Substitutions in a nanobody designed against a bacterial peroxiredoxin

The starting design was a nanobody modelled against a largely helical surface of a thioredoxin-dependent peroxiredoxin from Pseudomonadota. All structures and binding effects described here were computed, not measured. Numbering runs sequentially along each chain.

Target: MSDTSKESLHKLLTDLHAHRIATYDPKALQINIDQRQLLVNTADVTRYPKVGDVLSSFSLHEVNDGAISLDQLVADGPAVLIFFRFAGCPACNIALPYYQRNLAPELQKLGATLIAVSPQVSDRLIDIKVRHNFDFKVASDIDNALARKLGILYSYSQAARDASIASGKTIGEVVGTGTWELPMPTVLVIDQERAVRFIDVSPDWLVRTEADVILNAVRQIGAHEQPAVAH

Starting nanobody: EVQLVESGGGLVQPGGSLRLSCAASGRTPGIFAMGWFRQAPGQEREFVALIYWFVDLADYSDSAKGRFTISRDNAKNTVYLQMNSLKPEDTGVYFCAADTYDYPPTFYWGQGTQVTVSS

Computed backbone of the complex, before any changes:
Amino acid sequence: MSDTSKESLHKLLTDLHAHRIATYDPKALQINIDQRQLLVNTADVTRYPKVGDVLSSFSLHEVNDGAISLDQLVADGPAVLIFFRFAGCPACNIALPYYQRNLAPELQKLGATLIAVSPQVSDRLIDIKVRHNFDFKVASDIDNALARKLGILYSYSQAARDASIASGKTIGEVVGTGTWELPMPTVLVIDQERAVRFIDVSPDWLVRTEADVILNAVRQIGAHEQPAVAH
Amino acid sequence: EVQLVESGGGLVQPGGSLRLSCAASGRTPGIFAMGWFRQAPGQEREFVALIYWFVDLADYSDSAKGRFTISRDNAKNTVYLQMNSLKPEDTGVYFCAADTYDYPPTFYWGQGTQVTVSS
Repeated sequence: MSDTSKESLHKLLTDLHAHRIATYDPKALQINIDQRQLLVNTADVTRYPKVGDVLSSFSLHEVNDGAISLDQLVADGPAVLIFFRFAGCPACNIALPYYQRNLAPELQKLGATLIAVSPQVSDRLIDIKVRHNFDFKVASDIDNALARKLGILYSYSQAARDASIASGKTIGEVVGTGTWELPMPTVLVIDQERAVRFIDVSPDWLVRTEADVILNAVRQIGAHEQPAVAH
Repeated sequence: EVQLVESGGGLVQPGGSLRLSCAASGRTPGIFAMGWFRQAPGQEREFVALIYWFVDLADYSDSAKGRFTISRDNAKNTVYLQMNSLKPEDTGVYFCAADTYDYPPTFYWGQGTQVTVSS
């Protein structure tokens, strides 16, 4: 029997958490756990775009190519946006390579553009793209402008802020924005008419969208465009 | 703080092999991945390979696939890069890197070890 079982992002992130429980300082880990639980308990889904909403244009700063607009992203097919926290995020360094293996090649076959988006300044954000040699676009959402418009931002809890200050380096310094805000991980699929075709917001950043779910959403765009059967 | 010490570099002929090692010390319980980057003279530092500390999963650059193997020994906090079928274009300084759970998360670099592939 061939061992070709598909990877599960849920399992990878569950394994990360199990490893942290076994190896990391419990008090520091508890701050992370509490922040994730707070987001799960308080996330306001009414603030997110809904399927069918038509988005106004926006601009992102791709780490290699510079400014790129929504119109450019959807010029040749639908766009898939993967919002992530920042280049140093452990879960992001698992999820984005998972998407490189399980999502990017299939999206290319479907004519869809894949772009990963973070508020981190471009000259630091490029590190995750270089670290993993990604084939897809990686772009800075300058000052969290798009994430704020989409209602997917959260801010560090007081405990997380205190721990960050005590360590001598705040998340605002690491990301380059000077604030405590990060996007909740989010998958957003936009068609060529700028309409939202899929959105999945992950308040718990250890629970993210599986590649097959994203691929199914993109394929449904193509299915709706097929001509009627002729006789 | 994490300290990274590379070893195993040297001069080798084309087609030869080398094994690099990188030992981590200090606050090592915070490591979740380690890897290798390289830099040729006049070039930017480029990714070679990365291995995760908590799952049997490794990523390779296109140039490394099929020729290089990254492995780890968690008990020694050590990562290895077995480099086979070496080519002149593999020449450069090889840097060990560690990705950590530090708060905020911090990426650490070693000092580098020279690999020269020449006849």

The nanobody used all three binding loops. Phe32 (CDR1) lay against target Pro90 and Asn93, while Phe54 (CDR2) and Tyr101 (CDR3) covered the target helix bearing Leu16 and His19. Binder Asp59 and Asp99 formed salt bridges with target Arg101 and Arg131, respectively. Each mutant was made from, and compared with, the best nanobody so far, called the working design.

Mutant 1 was p.Phe32Tyr + p.Tyr103Phe. Phe32 touched target Pro90 and Asn93, and Tyr103 touched target Tyr156, Ala160, Ala163 and Ser167. Computed binding went down. No reliable pose emerged to show whether adding one hydroxyl or removing the other mattered more.

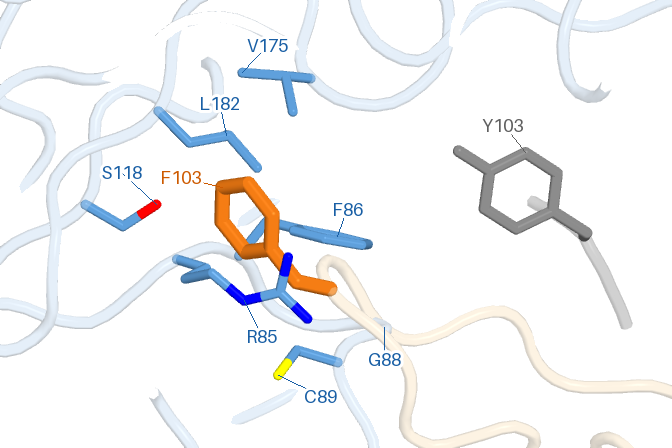
Binder p.Tyr103Phe on the earlier pose (old side chain gray, new orange), with target residues including Phe86, Gly88 and Cys89 in blue. Dashes in these pictures mark polar contacts in a single prediction; the text goes by what most predictions agree on, which may be fewer bonds.

Mutant 2, p.Tyr52Leu + p.Tyr103Phe, repeated the Tyr103 substitution and replaced Tyr52, which hydrogen-bonded to the backbone of target Asn93. The pair was computed to be unfavorable. Its placement was uncertain, but leucine's side chain cannot make that bond.

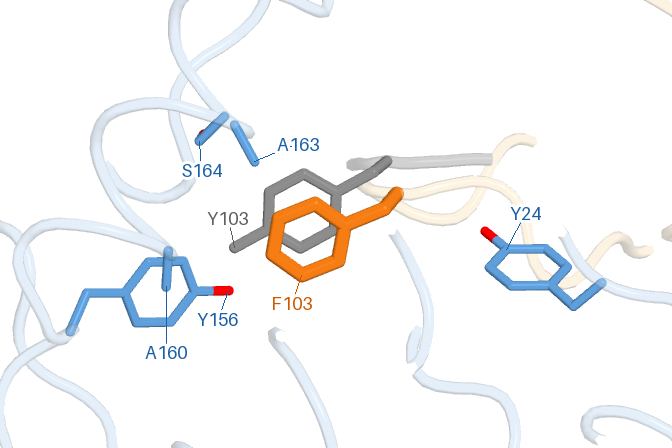
Binder p.Tyr103Phe near target Tyr156, Ala160 and Ala163.

Mutant 3 carried p.Trp53Leu + p.Pro104Ala. Trp53 had no consistent partner, while Pro104 rested on target Lys169 and Val174. Computed binding rose sharply, making this the working design. Leu53 only grazed target His19, and Ala104 target Gly88 and Arg131. However, binder Phe32 gained target Leu16 and Ile94, and binder Val55 gained target Leu12, although binder Pro105 left target Phe86 and Gly88. Smaller side chains may have let neighbouring residues settle onto this hydrophobic patch.

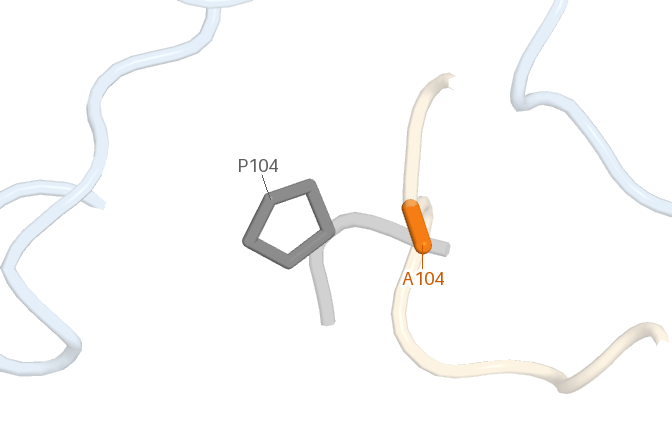
Binder p.Pro104Ala, with the old binder overlaid on the new pose and no target residue near enough to draw.

In mutant 4, p.Phe32Tyr + p.Phe107Asp, the first phenylalanine had contacted target Leu16, Pro90, Asn93 and Ile94, and the second target Arg131. The change was computed to be favorable and was kept. Tyr32 held the same partners, while Asp107 formed a salt bridge with Arg131. Charge pairing plausibly helped, though neither substitution was tested alone.

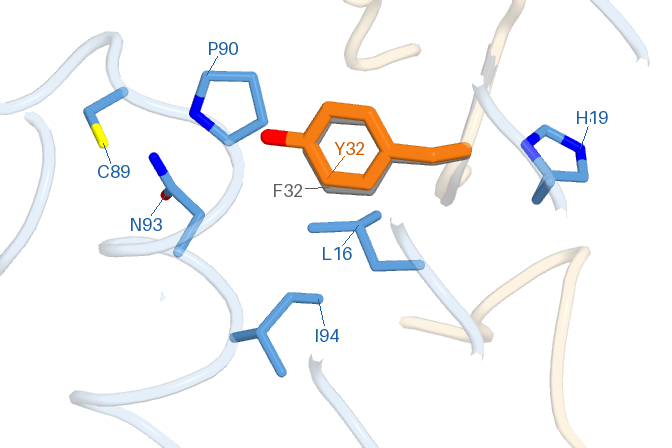
Binder p.Phe32Tyr among target Leu16, Pro90, Asn93 and Ile94.

Mutant 5 was p.Pro29Thr + p.Ala104Pro. Pro29 lay against target Tyr24, and Ala104 now skimmed target Ser167, Lys169 and Val174. Computed binding went up, and both substitutions were carried forward. Thr29 hydrogen-bonded to target Thr23 through backbone and side chain, and Pro104 met target Lys169. Binder Tyr103 gained hydrogen bonds to target Ser164 and the Lys169 backbone, while binder Asp107 lost its salt bridge. Threonine's hydroxyl and a proline-stiffened CDR3 may both have contributed.

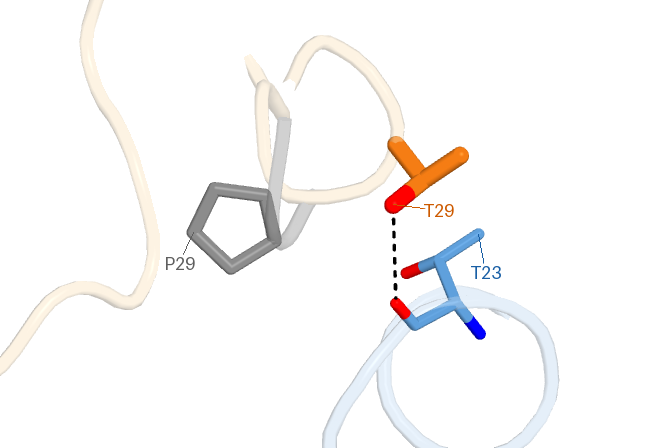
Binder p.Pro29Thr beside target Thr23, with the old binder overlaid on the new pose.

Mutant 6 combined p.Asp99Gln + p.Tyr103Phe. Asp99 paired with target Arg131, and Tyr103 hydrogen-bonded to target Ser164 and the backbone from Lys169 to Ile171. Computed binding hardly moved, so the working design stayed. Gln99 lay against Arg131 and hydrogen-bonded to target Asn93, while Phe103 touched target Ser164, Ile171 and Val174. These contacts perhaps offset the lost polar ones.

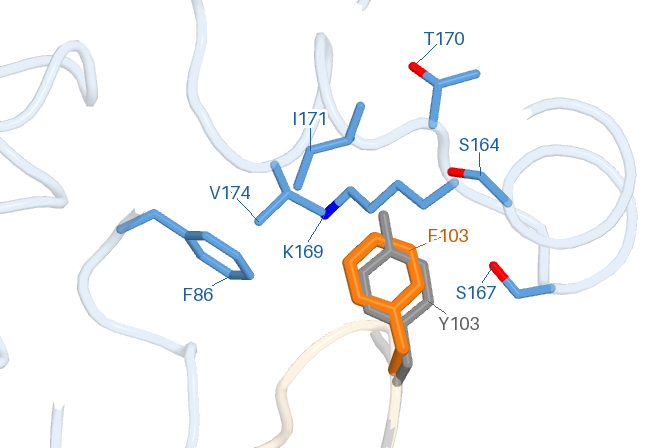
Binder p.Tyr103Phe near target Ser164, Lys169, Ile171 and Val174.

Mutant 7 was p.Gly30Thr + p.Phe54Gln. Gly30 brushed target Thr23, whereas Phe54 covered target Asp15, Leu16, His19 and Ile94. Computed binding fell steeply. No dependable pose resulted; polar glutamine may have suited this partly hydrophobic surface poorly, or the loop may have needed glycine's flexibility.

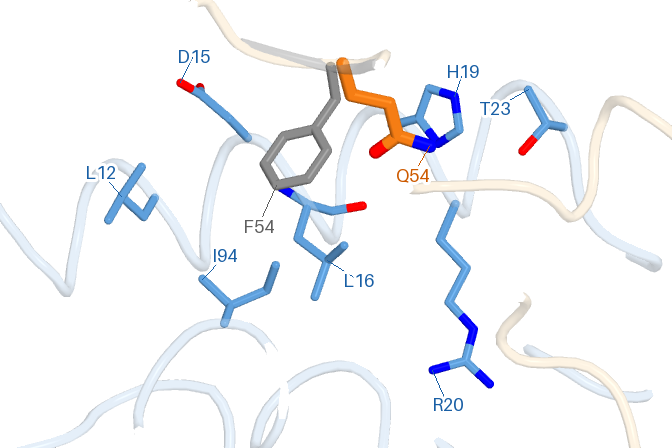
Binder p.Phe54Gln on the earlier pose, near target Asp15, Leu16, His19 and Ile94.

Mutant 8, p.Tyr52Trp + p.Phe54Tyr, enlarged two aromatic residues that both touched target Ile94. It was computed to be strongly unfavorable. The binder could not be placed with confidence, so crowding around Ile94 was only a possible cause.

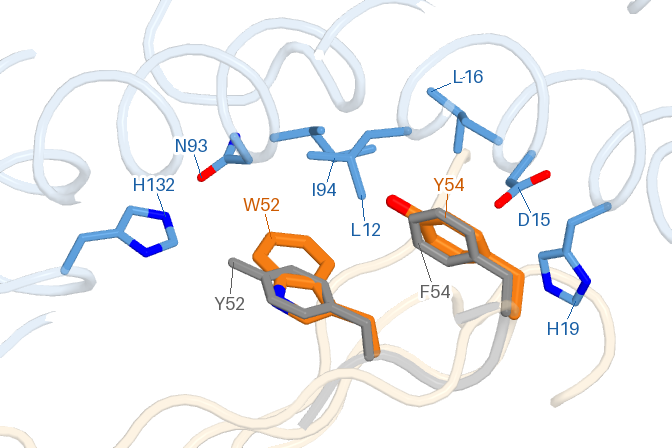
Binder p.Tyr52Trp + p.Phe54Tyr near target Leu16, His19, Asn93 and Ile94.

In mutant 9, p.Thr29Gly + p.Leu57Val, the threonine had bonded to target Thr23 and the leucine had leaned on target Arg101. Computed binding was essentially unchanged, and neither substitution was kept. Gly29 preserved the backbone bond, Val57 made only glancing contacts, and binder Tyr52 regained its bond to target Asn93. Threonine's side chain therefore seemed dispensable.

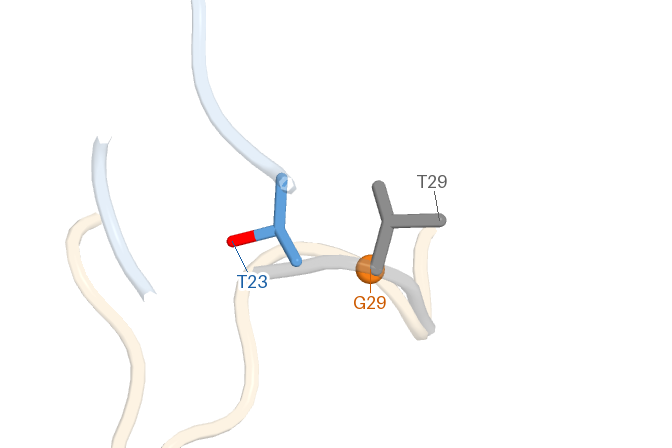
Binder p.Thr29Gly beside target Thr23.

Mutant 10, p.Thr29Pro + p.Tyr32Phe, restored two starting residues, one facing target Thr23 and the other the target patch around Pro90. Computed binding dropped markedly. Yet Pro29 kept a backbone bond to Thr23 and Phe32 kept all of tyrosine's partners, so the contacts did not explain so large a loss.

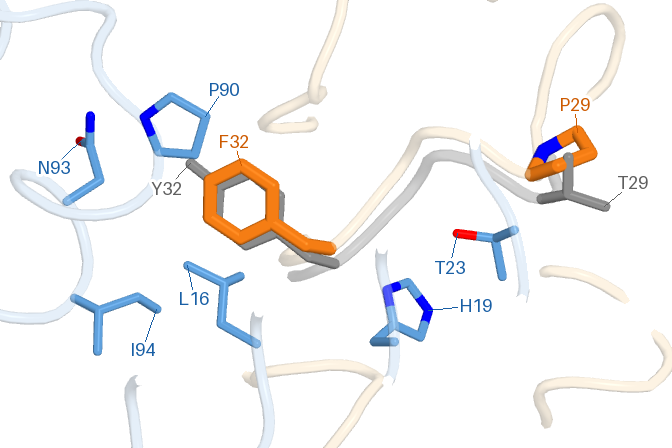
Binder p.Thr29Pro + p.Tyr32Phe near target Thr23, Leu16 and Pro90.

Mutant 11 carried p.Ile31Leu + p.Tyr52Ala. Ile31 scarcely reached target His19, and Tyr52 rested on target Ile94. This pair was computed to be highly unfavorable. Its pose was unresolved, but alanine may have left a gap over Ile94.

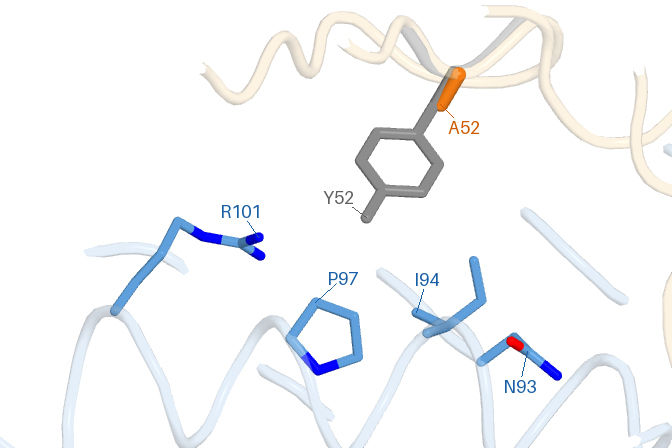
Binder p.Tyr52Ala on the earlier pose, near target Asn93, Ile94, Pro97 and Arg101.

Mutant 12, p.Tyr52Gly + p.Pro104Asn, replaced residues touching target Ile94 and Lys169, respectively. Computed binding went far down. There was again no trustworthy pose, though losing a ring and loosening two loops could both have been costly.

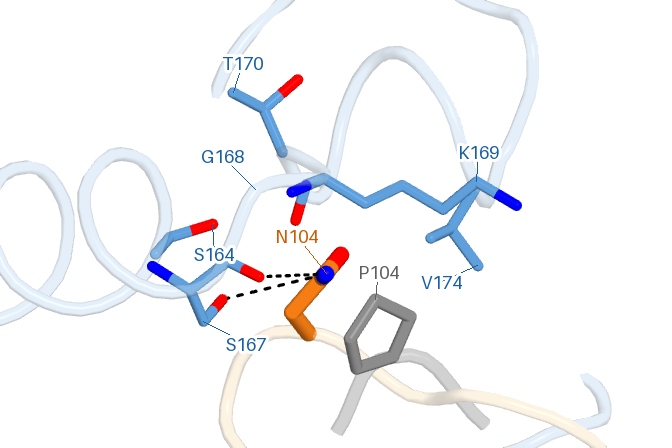
Binder p.Pro104Asn near target Ser167, Lys169 and Val174.

Mutant 13 was p.Leu57Phe + p.Tyr101Pro. Leu57 met target Arg101, while Tyr101 lay among target Leu16, His19, Arg20, Tyr24 and Pro90, hydrogen-bonding to Leu16, His19 and Tyr24. A large fall in computed binding followed. Phe57 still reached Arg101, but Pro101 touched only Tyr24, and binder Thr29 lost its backbone bond to target Thr23. Removing the deeply engaged tyrosine was the likelier cause.

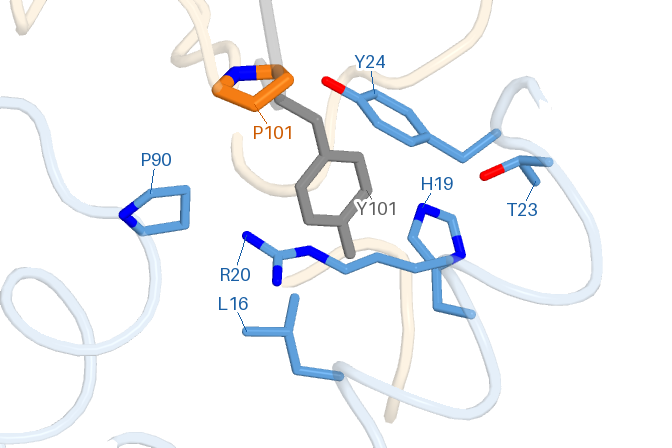
Binder p.Tyr101Pro among target Leu16, His19, Arg20, Tyr24 and Pro90.

Mutant 14, p.Leu57Phe + p.Pro104Thr, altered the partners of target Arg101 and Lys169. It was computed to be unfavorable. Phe57 retained Arg101, but Thr104 merely grazed target Gly88, binder Tyr103 lost its bond to target Ser164, and binder Val55 left target Leu12. Proline may have been holding CDR3 in shape, though phenylalanine's bulk could also have mattered.

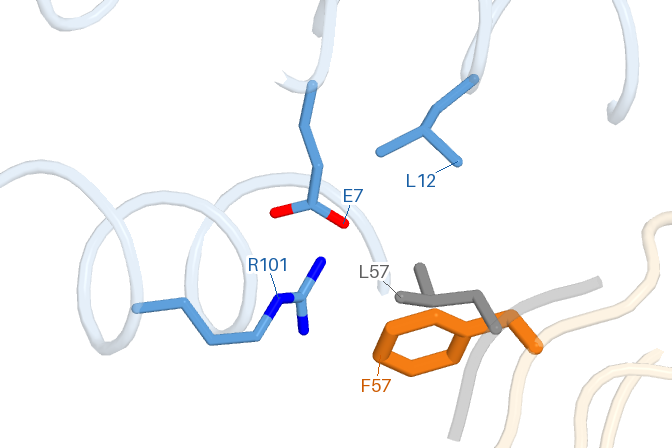
Binder p.Leu57Phe near target Glu7, Leu12 and Arg101.

Mutant 15 combined p.Thr29Phe + p.Tyr103Phe, removing hydroxyls that bonded to target Thr23 and to target Ser164 and nearby backbone. Computed binding held about level, and the working design stood. Phe29 lay against Thr23 and kept the backbone bond, while Phe103 contacted target Ser164, Thr170, Ile171 and Val174. Ring packing apparently compensated.

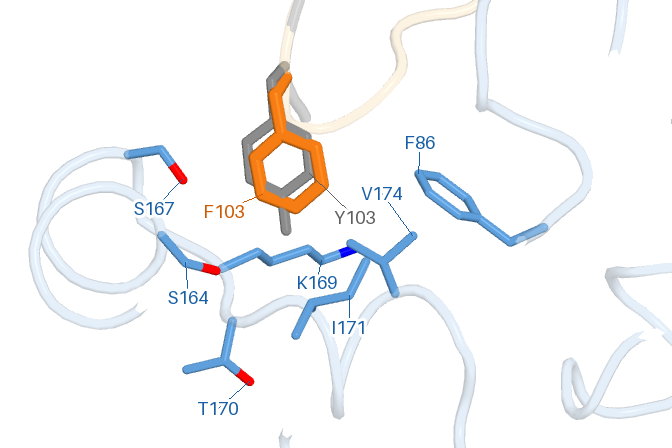
Binder p.Tyr103Phe near target Ser164, Thr170, Ile171 and Val174.

Mutant 16 was p.Tyr32Phe + p.Tyr101Phe. Both tyrosines touched target Leu16 and Pro90, and the Tyr101 hydroxyl bonded to target His19 and the Leu16 backbone. Computed binding declined greatly. Both rings kept their packing, but those hydroxyl bonds vanished, and binder Tyr103 lost bonds to target Ser164 and Thr170. The missing bonds offered a likely reason, although p.Tyr32Phe had also accompanied the loss in mutant 10.

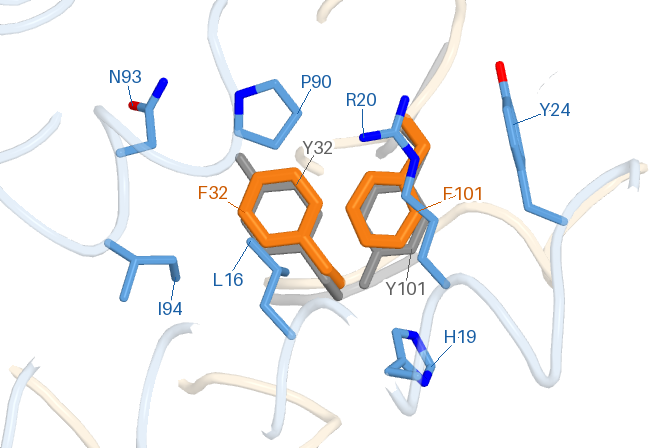
Binder p.Tyr32Phe + p.Tyr101Phe among target Leu16, His19, Tyr24 and Pro90.

The best design overall was mutant 5, with computed binding far above the start. Because Pro104 had been restored, its net change was p.Pro29Thr + p.Phe32Tyr + p.Trp53Leu + p.Phe107Asp.

Final nanobody: EVQLVESGGGLVQPGGSLRLSCAASGRTTGIYAMGWFRQAPGQEREFVALIYLFVDLADYSDSAKGRFTISRDNAKNTVYLQMNSLKPEDTGVYFCAADTYDYPPTDYWGQGTQVTVSS

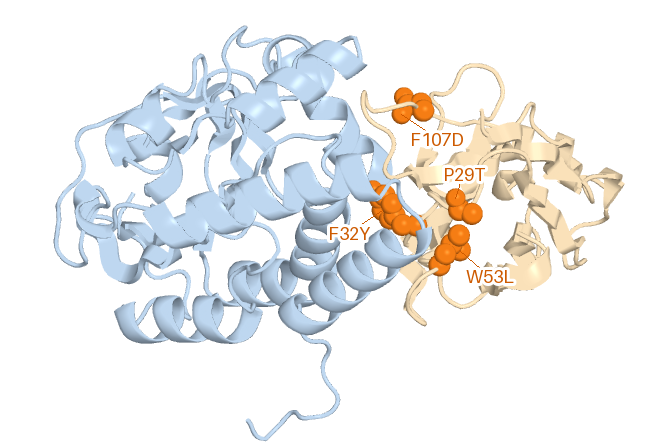
The final complex, with the target pale blue, the binder pale orange and side chains differing from the start as orange spheres.

The predictions favored aromatic cover of the target surface around Leu16, His19, Pro90 and Ile94, supplied by binder Tyr32, Tyr52, Phe54 and Tyr101, with leucine at neighbouring position 53. They also favored binder Pro104 beside a ring at 103, and a backbone bond to target Thr23 from binder position 29, where threonine, glycine and phenylalanine all appeared acceptable. Binder Asp59 and Asp99 matched target Arg101 and Arg131, although glutamine seemed tolerated at 99. Binder Asp107 was less certain, since it ended near the like charge of target Asp127. With the caution that substitutions always came in pairs, the predictions argued against replacing binder Tyr52 or Phe54, removing the hydroxyls of Tyr32 and Tyr101, or putting proline at 29 or 101.